# Editing a nanobody against a pentapeptide repeat protein

A surface rich in arginine poses a chemical problem for a binder. Each arginine ends in a charged group that favors water or oxygen partners, yet its flat face and carbon stem can also lie against nonpolar side chains. The site considered here, on a pentapeptide repeat family protein from Cyanobacteriota, mixed arginines with other polar residues and some small nonpolar ones, all in loops.

Target sequence, possibly one domain of the protein: MNTKEILSRYAAGQRDFRNMNMMAVNFRSMNLVGINLSGANLSKANLTKTNLSHANLTGAILTGATLTEANLTRTNLTDANLSGTNLNEANLRQTYLKGAILPDGIDRTMLSNRPKVPQV

Starting nanobody: QVQLQESGGGLVQAGGSLRLSCAASGRVSNIIEMGWYRQAPGKERELVATILSDGSTLYADSVRGRFTIARDNAKNTVYLQMNSLNPEDTAVYYCNALLEDKVTGEDYDYWGQGTQVTVSS

The predicted pose of the binder on its target:
């Protein structure tokens, strides 16, 4: 399935794109709020400025993808492979990063958004 | 601190409508998004609808076409119009707001106390 068909189906209301091979897909600046890409292969994808807020990327392969300025607010990245990604200026508010493989020079605490909790 | 004040829940017959309202008050400066989640008995809390600062909306598949989220930025208020209600919509509905403190860059996740929606057959 090519990029144009994926975007057309998303526009028609489809949200389930789990386990698809989307290597090197160009979603630059696209609005993909709430898309389900769990287990998808997004290696080397261009996700620059892509709105992926509330997306499910659980177990997704994002190796070498560009996420510059992407909106990942409340995105589920549990067990995702982010090796070699560019996360410059990405919005990582309230992302779920448990088990994710992070790019070099980034540790989990640098990316975590912690819920505000009462002091004990 | 920010408080979320919910209203509009209650008991309604199947096929009916309700309009939920949630107003954010207090130190409300940078709303990233506001929306509604629900939790039915024995189920996990799930997203119903949310609206982002850029106007993008997201709906759960189960409510798409029946529910409409809208916001009034001047009042920091979000509304959920719920039409064609069915018994599967019975749940506690929670308002959620995600805010950024621009001075610190920290995100704050606020939740309302919840309002019961009960749809009778």
């Amino acid at each position: 399935m090519n990029t144009k068909e994926i975007l057309s189906r998303y526009a028609a209301g489809q949200r389930d794109f789990r386990n698809m091979n989307m290597m090197a897909v160009n979603f630059r600046s696209m609005n993909l709020v709430g898309i389900n890409l769990s287990g998808a292969n997004l290696s080397k994808a261009n996700l620059t400025k892509t709105n992926l807020s509330h997306a499910n990327l659980t177990g997704a392969i994002l190796t070498g993808a560009t996420l510059t300025e992407a909106n990942l607010t409340r995105t589920n990245l549990t067990d995702a492979n982010l090796s070699g990604t560019n996360l410059n200026e990405a919005n990582l508010r309230q992302t779920y990063l448990k088990g994710a493989i992070l790019p070099d020079g980034i540790d989990r605490t640098m990316l975590s958004n912690r819920p505000k909790v009462p002091q004990v | 601190q920010v408080q979320l004040q919910e209203s509009g829940g209650g008991l309604v017959q199947a096929g009916g409508s309700l309009r939920l309202s949630c107003a954010a008050s207090g130190r409300v400066s940078n709303i990233i998004e506001m929306g509604w989640y629900r939790q039915a008995p024995g189920k996990e809390r799930e997203l119903v609808a949310t609206i982002l600062s850029d106007g993008s909306t997201l709906y759960a598949d189960s409510v798409r076409g029946r529910f409409t989220i809208a916001r009034d930025n001047a009042k920091n208020t979000v509304y959920l119009q719920m039409n064609s209600l069915n018994p599967e919509d019975t749940a506690v509905y929670y308002c959620n707001a995600l805010l950024e403190d621009k001075v610190t860059g920290e995100d704050y996740d606020y939740w309302g106390q919840g309002t019961q929606v009960t749809v009778s057959s």

Residues are numbered sequentially along each chain, not by an antibody convention, and CDR1 to CDR3 are the nanobody's binding loops. Nothing was measured in a laboratory: every structure and outcome was computed. Each edit was made to the running best, initially the starting nanobody.

## D107L

Next to the running best, the D107L design was predicted to bind worse. Asp107, in the binder's CDR3, had lain against the target's Arg93 and formed a salt bridge with it. Leucine offers no negative charge, and no reliable binding arrangement emerged.

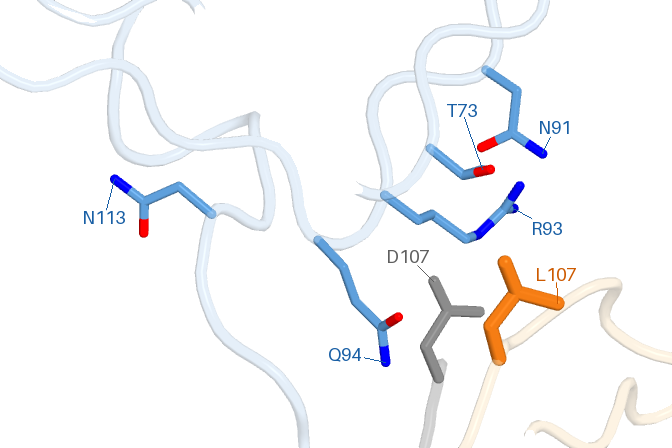
D107L near target Arg93 and Gln94, with the old side chain gray, the new one orange and target residues blue. Dashes in these pictures mark polar contacts in a single prediction; some don't hold up in repeat predictions, and the text doesn't count them.

## T50Q

The T50Q design probably bound worse, according to the prediction. Thr50 in CDR2 had rested against the target's His54. With glutamine the complex became uncertain, perhaps because a longer, flexible side chain fitted poorly beside the histidine ring.

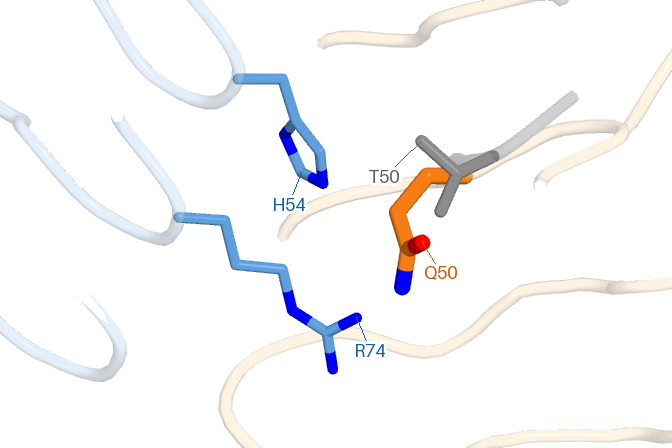
T50Q with target His54 and Arg74.

## L98Q

With L98Q, predicted engagement with the target likely faded. Leu98 in CDR3 had made nonpolar contact with the target's Arg74. Glutamine left the binder without a dependable placement, suggesting that a polar amide was a poor substitute for that hydrocarbon surface.

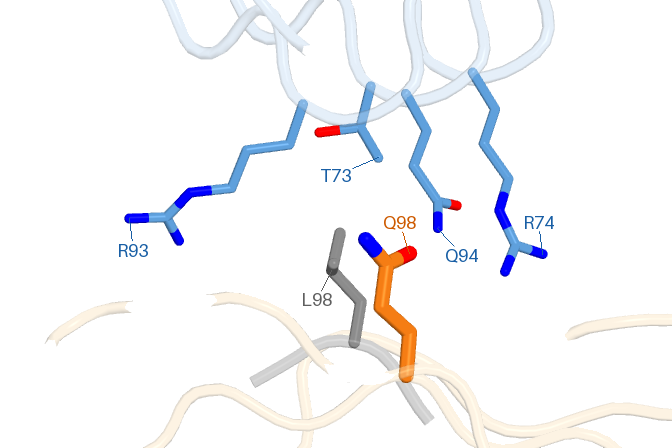
L98Q beside target Arg74 and Arg93.

## N96W

In the N96W design, the binder's modelled hold was weaker. Asn96 in CDR3 had hydrogen-bonded to the target's Arg74. Tryptophan lacks the oxygen that accepts such a bond and is much bulkier, and either difference could explain why no convincing complex formed.

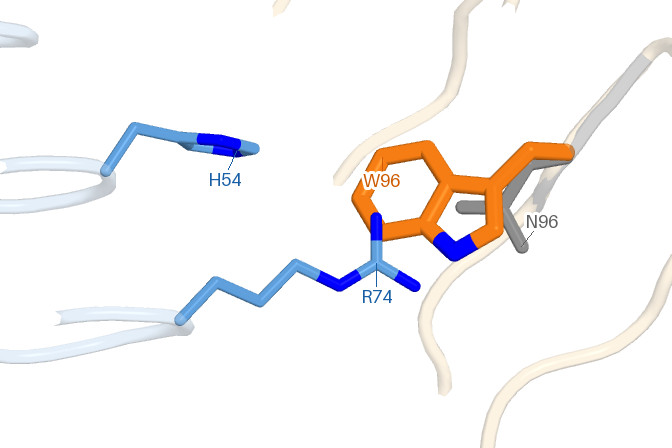
N96W, laid onto the earlier design's pose, with target His54 and Arg74.

## D107Y

Relative to the running best, D107Y weakened the predicted association. An aromatic ring can stack on arginine, but exchanging the salt bridge to the target's Arg93 for tyrosine left the binding arrangement unresolved. Together with D107L, this suggested that the position needed its charge more than extra surface.

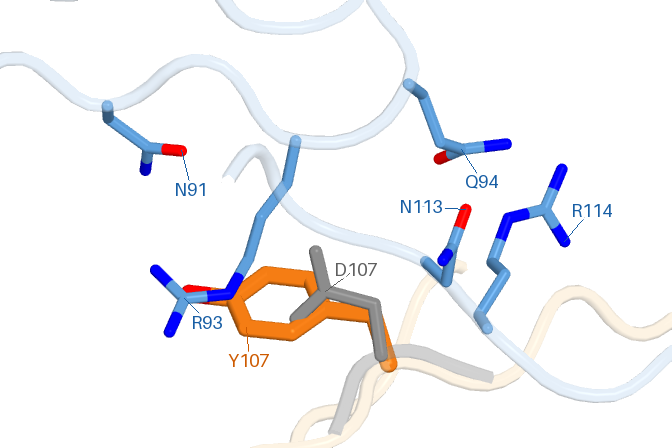
D107Y near target Arg93 and Gln94.

## L58V

The L58V edit helped predicted binding greatly. Valine, in CDR2, kept leucine's contacts with the target's Val33, Gly34 and His54. Meanwhile the binder's Ser56 gained contact with target Val33, and its framework Arg64 came against target Arg15, despite their like charges. The shorter side chain may have let this face of the binder settle closer. L58V was carried forward.

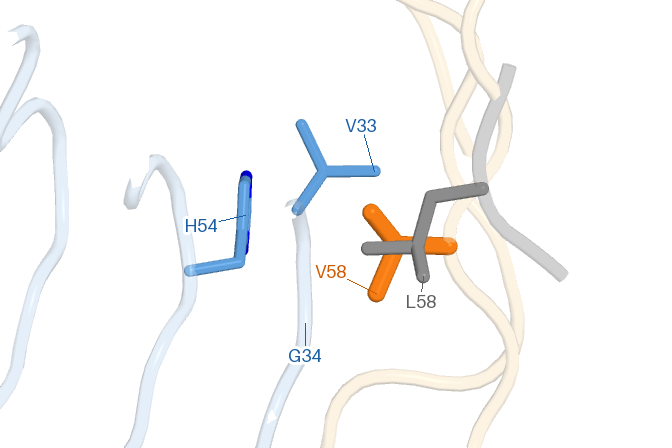
L58V with target Val33, Gly34 and His54.

## Y108D

Compared with the running best, the Y108D design was expected to bind better. Tyr108 in CDR3 had leaned on the target's Lys116, whereas aspartate only grazed Arg93, and the binder shifted. Its Leu52 met target Val33, and its Leu99 backbone hydrogen-bonded to Arg93. In exchange, binder Ile32 lost contact with Arg93, Glu100 lost its salt bridge there, and Glu33 stopped packing against Arg74.

These mixed changes did not clearly explain the gain, although added negative charge plausibly suited so basic a site. Y108D joined L58V in the running best.

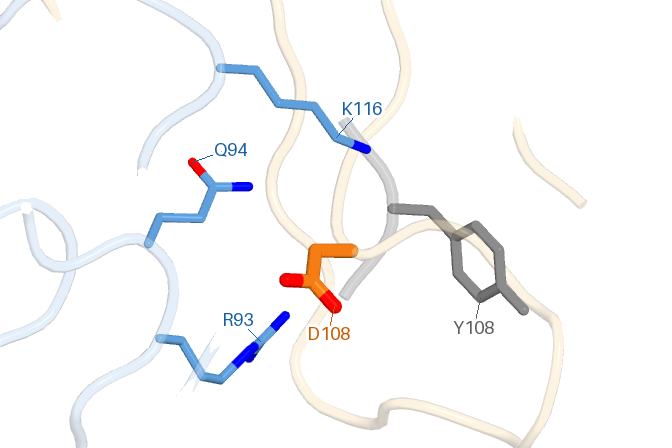
Y108D near target Arg93, Gln94 and Lys116.

## L99Q

The L99Q design was computed to bind worse, in all likelihood. The backbone hydrogen bond from this CDR3 position to the target's Arg93 gave way to a marginal contact. The binder moved, its Glu33 again lying against target Arg74 while its Leu52 left Val33. Because the lost bond involved the backbone, leucine may have mattered indirectly, by shaping the loop.

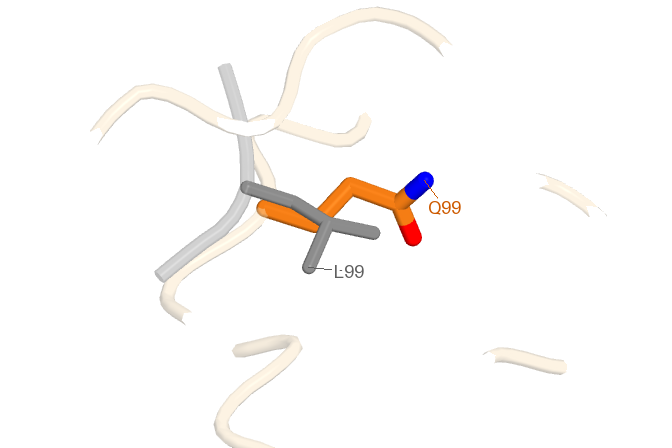
L99Q, with no target residue close enough to be drawn.

## V58T

With V58T, modelled engagement likely fell off sharply. Threonine has nearly the shape of valine but replaces a methyl group with a hydroxyl. No trustworthy complex remained, so the target's Val33, Gly34 and His54 patch seemed to favor a side chain that was nonpolar as well as compact.

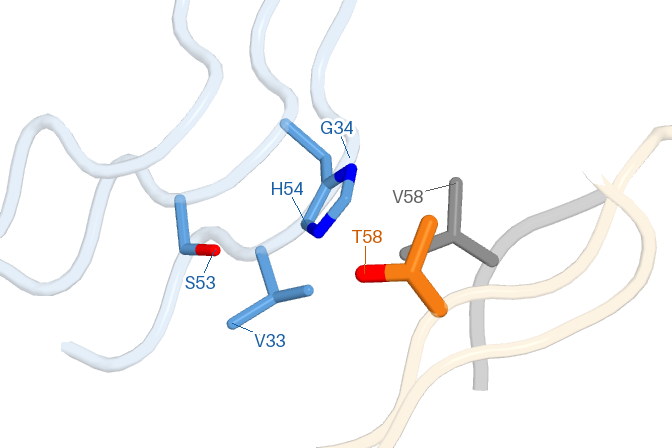
V58T with target Val33, Gly34 and His54.

## E33V

In the E33V design, the predicted hold on the target was much weaker. Glu33 in CDR1 had touched and hydrogen-bonded to the target's His54 while forming a salt bridge with Arg74. Valine can make neither polar interaction, which probably explains why the binder found no settled position.

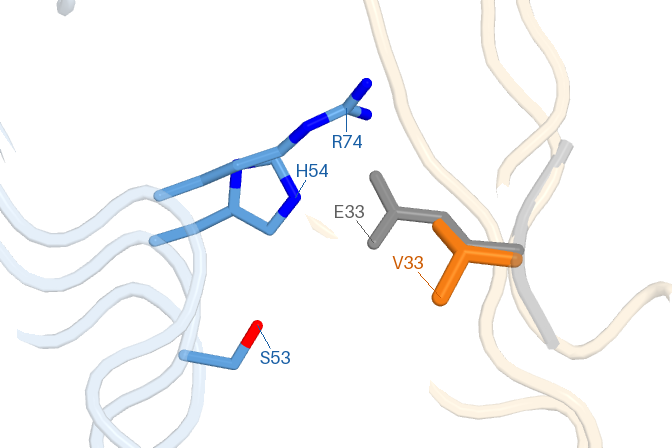
E33V, laid onto the earlier design's pose, with target His54 and Arg74.

## L98W

Relative to the running best, L98W strengthened the computed association. Leucine had by now touched both Arg74 and Arg93 of the target, and tryptophan extended that contact to Thr73 and Gln94. Its broad indole ring plausibly suited the flat ends and carbon stems of the arginines.

Elsewhere, binder Glu33 regained its packing against Arg74, and framework residues Tyr37 and Arg45 met the target's Pro118. The hydrogen bonds from binder Tyr37 to Arg74 and from the Leu99 backbone to Arg93 were lost, as was Leu52's packing on Val33. L98W was kept alongside L58V and Y108D.

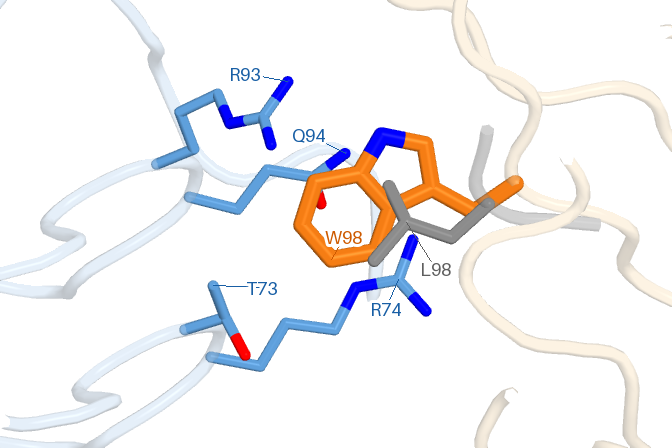
L98W among target Thr73, Arg74, Arg93 and Gln94.

## W98Y

The W98Y edit hurt predicted binding severely. Tyrosine still touched the target's Thr73, Arg74 and Gln94, but no longer Arg93. Binder Val58 lost target Val33, while Asp108 lost a salt bridge to target Lys116 and Asp109 lost contact with the same lysine.

Hydrogen bonds from binder Tyr37 to Arg74 and Glu100 to Asn91, and renewed packing of Leu52 on Val33, did not compensate. Aromatic character alone was apparently insufficient, and the larger ring may have been needed to span both arginines.

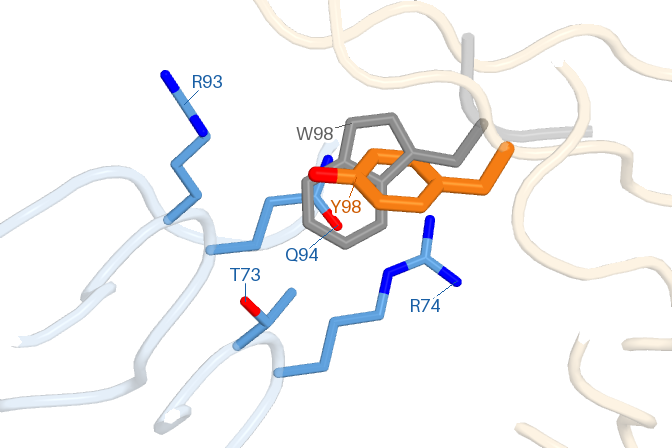
W98Y among target Thr73, Arg74, Arg93 and Gln94.

## W98G

Beside the running best, the W98G design was predicted to bind far worse. Glycine removed the whole side chain that had covered the target's Arg74, Arg93 and their neighbors, and the complex became indeterminate. This fitted the other edits at position 98, which pointed to a need for broad, largely nonpolar surface.

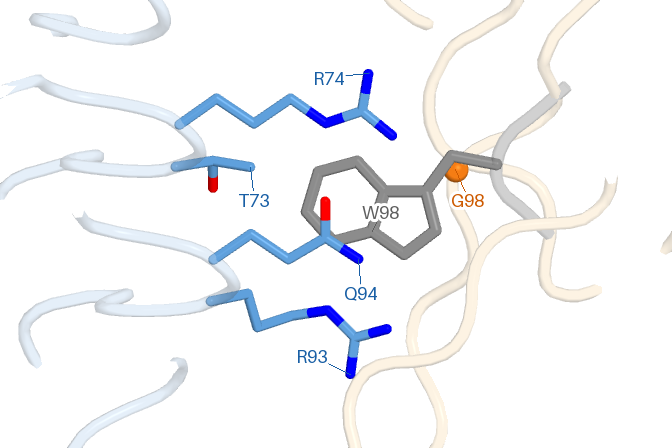
W98G with target Thr73, Arg74, Arg93 and Gln94.

## L52Y

The L52Y design probably bound far worse, by the calculation. Leu52 in CDR2 had only brushed the target's Val33, Asn51, Ser53 and His54, yet tyrosine yielded no reliable complex. Such light contacts did not explain so large a loss, though there may have been little room for a ring.

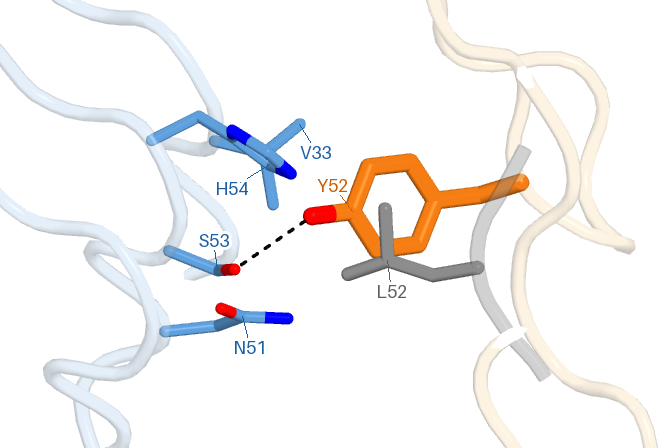
L52Y near target Val33, Asn51, Ser53 and His54.

## L52K

With L52K, predicted engagement likely dropped steeply, and the binder's placement was again uncertain. Lysine brought positive charge toward an already basic target. Since both replacements were longer and more polar than leucine, limited space or the cost of shielding a polar group from water could account for both results.

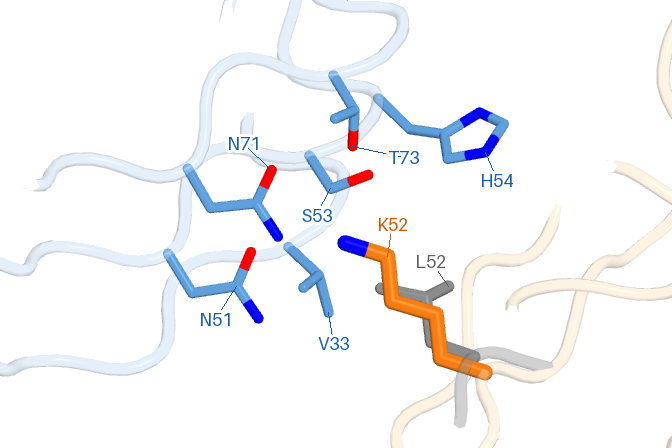
L52K, laid onto the earlier design's pose, near target Val33, Asn51, Ser53 and His54.

## S56Y

In the S56Y design, the computed hold was far weaker. Ser56 in CDR2 had hydrogen-bonded to the target's Asn31 and rested on Val33. Tyrosine also carries a hydroxyl, but at the far end of a ring that presumably could not fit, and no credible arrangement was found.

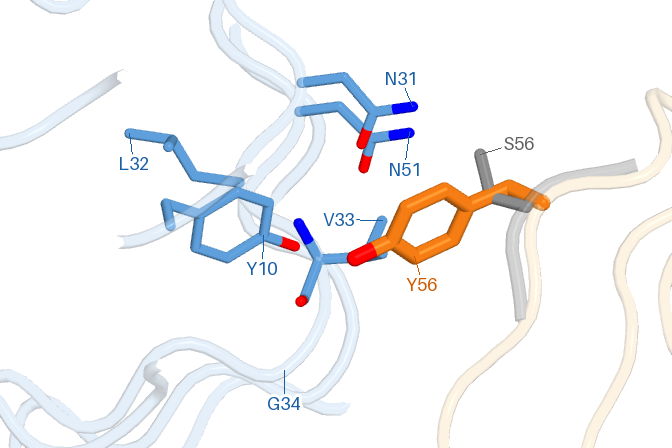
S56Y, laid onto the earlier design's pose, with target Asn31 and Val33.

## D108G

Relative to the running best, D108G weakened the modelled association. Asp108 had been forming a salt bridge with the target's Lys116, whereas glycine made no lasting contact. Binder Tyr37 also lost target Val117 and Pro118, and Arg45 lost Pro118. The charge pair may therefore have held this end of the target against the nanobody framework.

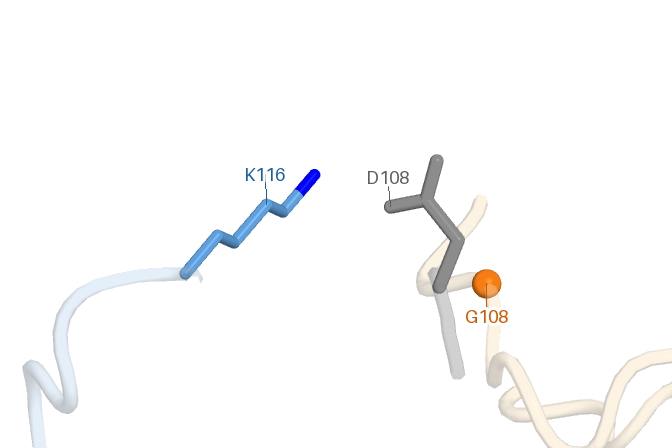
D108G with target Lys116.

## S56N

The S56N edit hurt predicted binding. Asparagine retained both the hydrogen bond to the target's Asn31 and the contact with Val33, so the contacts did not explain the decline. Taken with S56Y, the result suggested that this position disfavored side chains larger than serine.

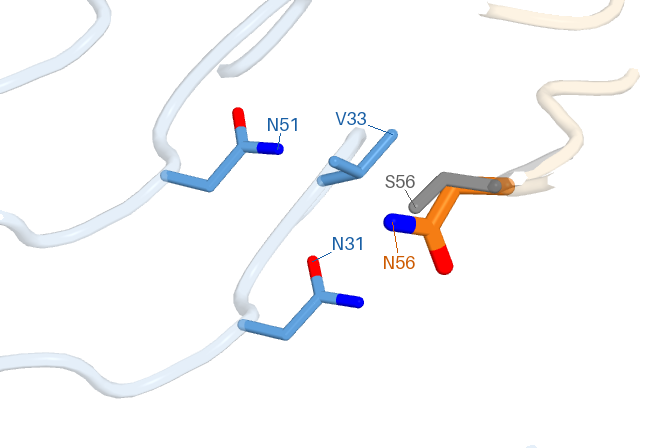
S56N with target Asn31, Val33 and Asn51.

## The resulting design

The best design overall carried L58V, Y108D and L98W. It was predicted to bind far better than the starting nanobody, and its interface was modelled with confidence.

Final sequence: QVQLQESGGGLVQAGGSLRLSCAASGRVSNIIEMGWYRQAPGKERELVATILSDGSTVYADSVRGRFTIARDNAKNTVYLQMNSLNPEDTAVYYCNAWLEDKVTGEDDDYWGQGTQVTVSS

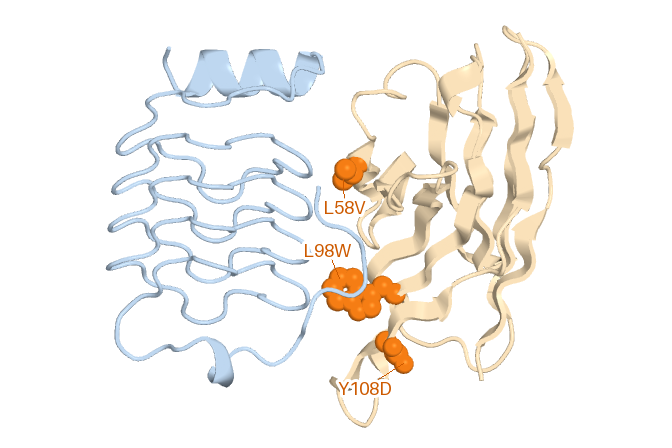
The whole final complex, with the target pale blue, the binder pale orange and the side chains that differ from the start as orange spheres.

## What this target wants from a binder

The predictions favored a broad aromatic side chain supported by acidic ones. The binder's Trp98 covered the target's Thr73, Arg74, Arg93 and Gln94. Around it, Glu33 and Asp109 paired with target Arg74, Glu100 and Asp107 with Arg93, and Asp108 with Lys116, while Asn96 added a hydrogen bond to Arg74. Of these acids, Glu100 and Asp109 were never edited, so their importance remained untested.

In CDR2, the predictions favored modest side chains: nonpolar Val58 on target Val33, Gly34 and His54, Thr50 against His54, and small, polar Ser56 beside Asn31. Leucine was preferred at binder positions 52 and 99 despite little direct contact. Framework residues Tyr37, Arg45 and Trp111 completed the interface along target Val117 and Pro118.

The changes to avoid, on these predictions, were removing the acid at binder position 33, 107 or 108, enlarging position 50, 52, 56 or 96, making position 58 or 99 polar, and replacing Trp98 with anything smaller.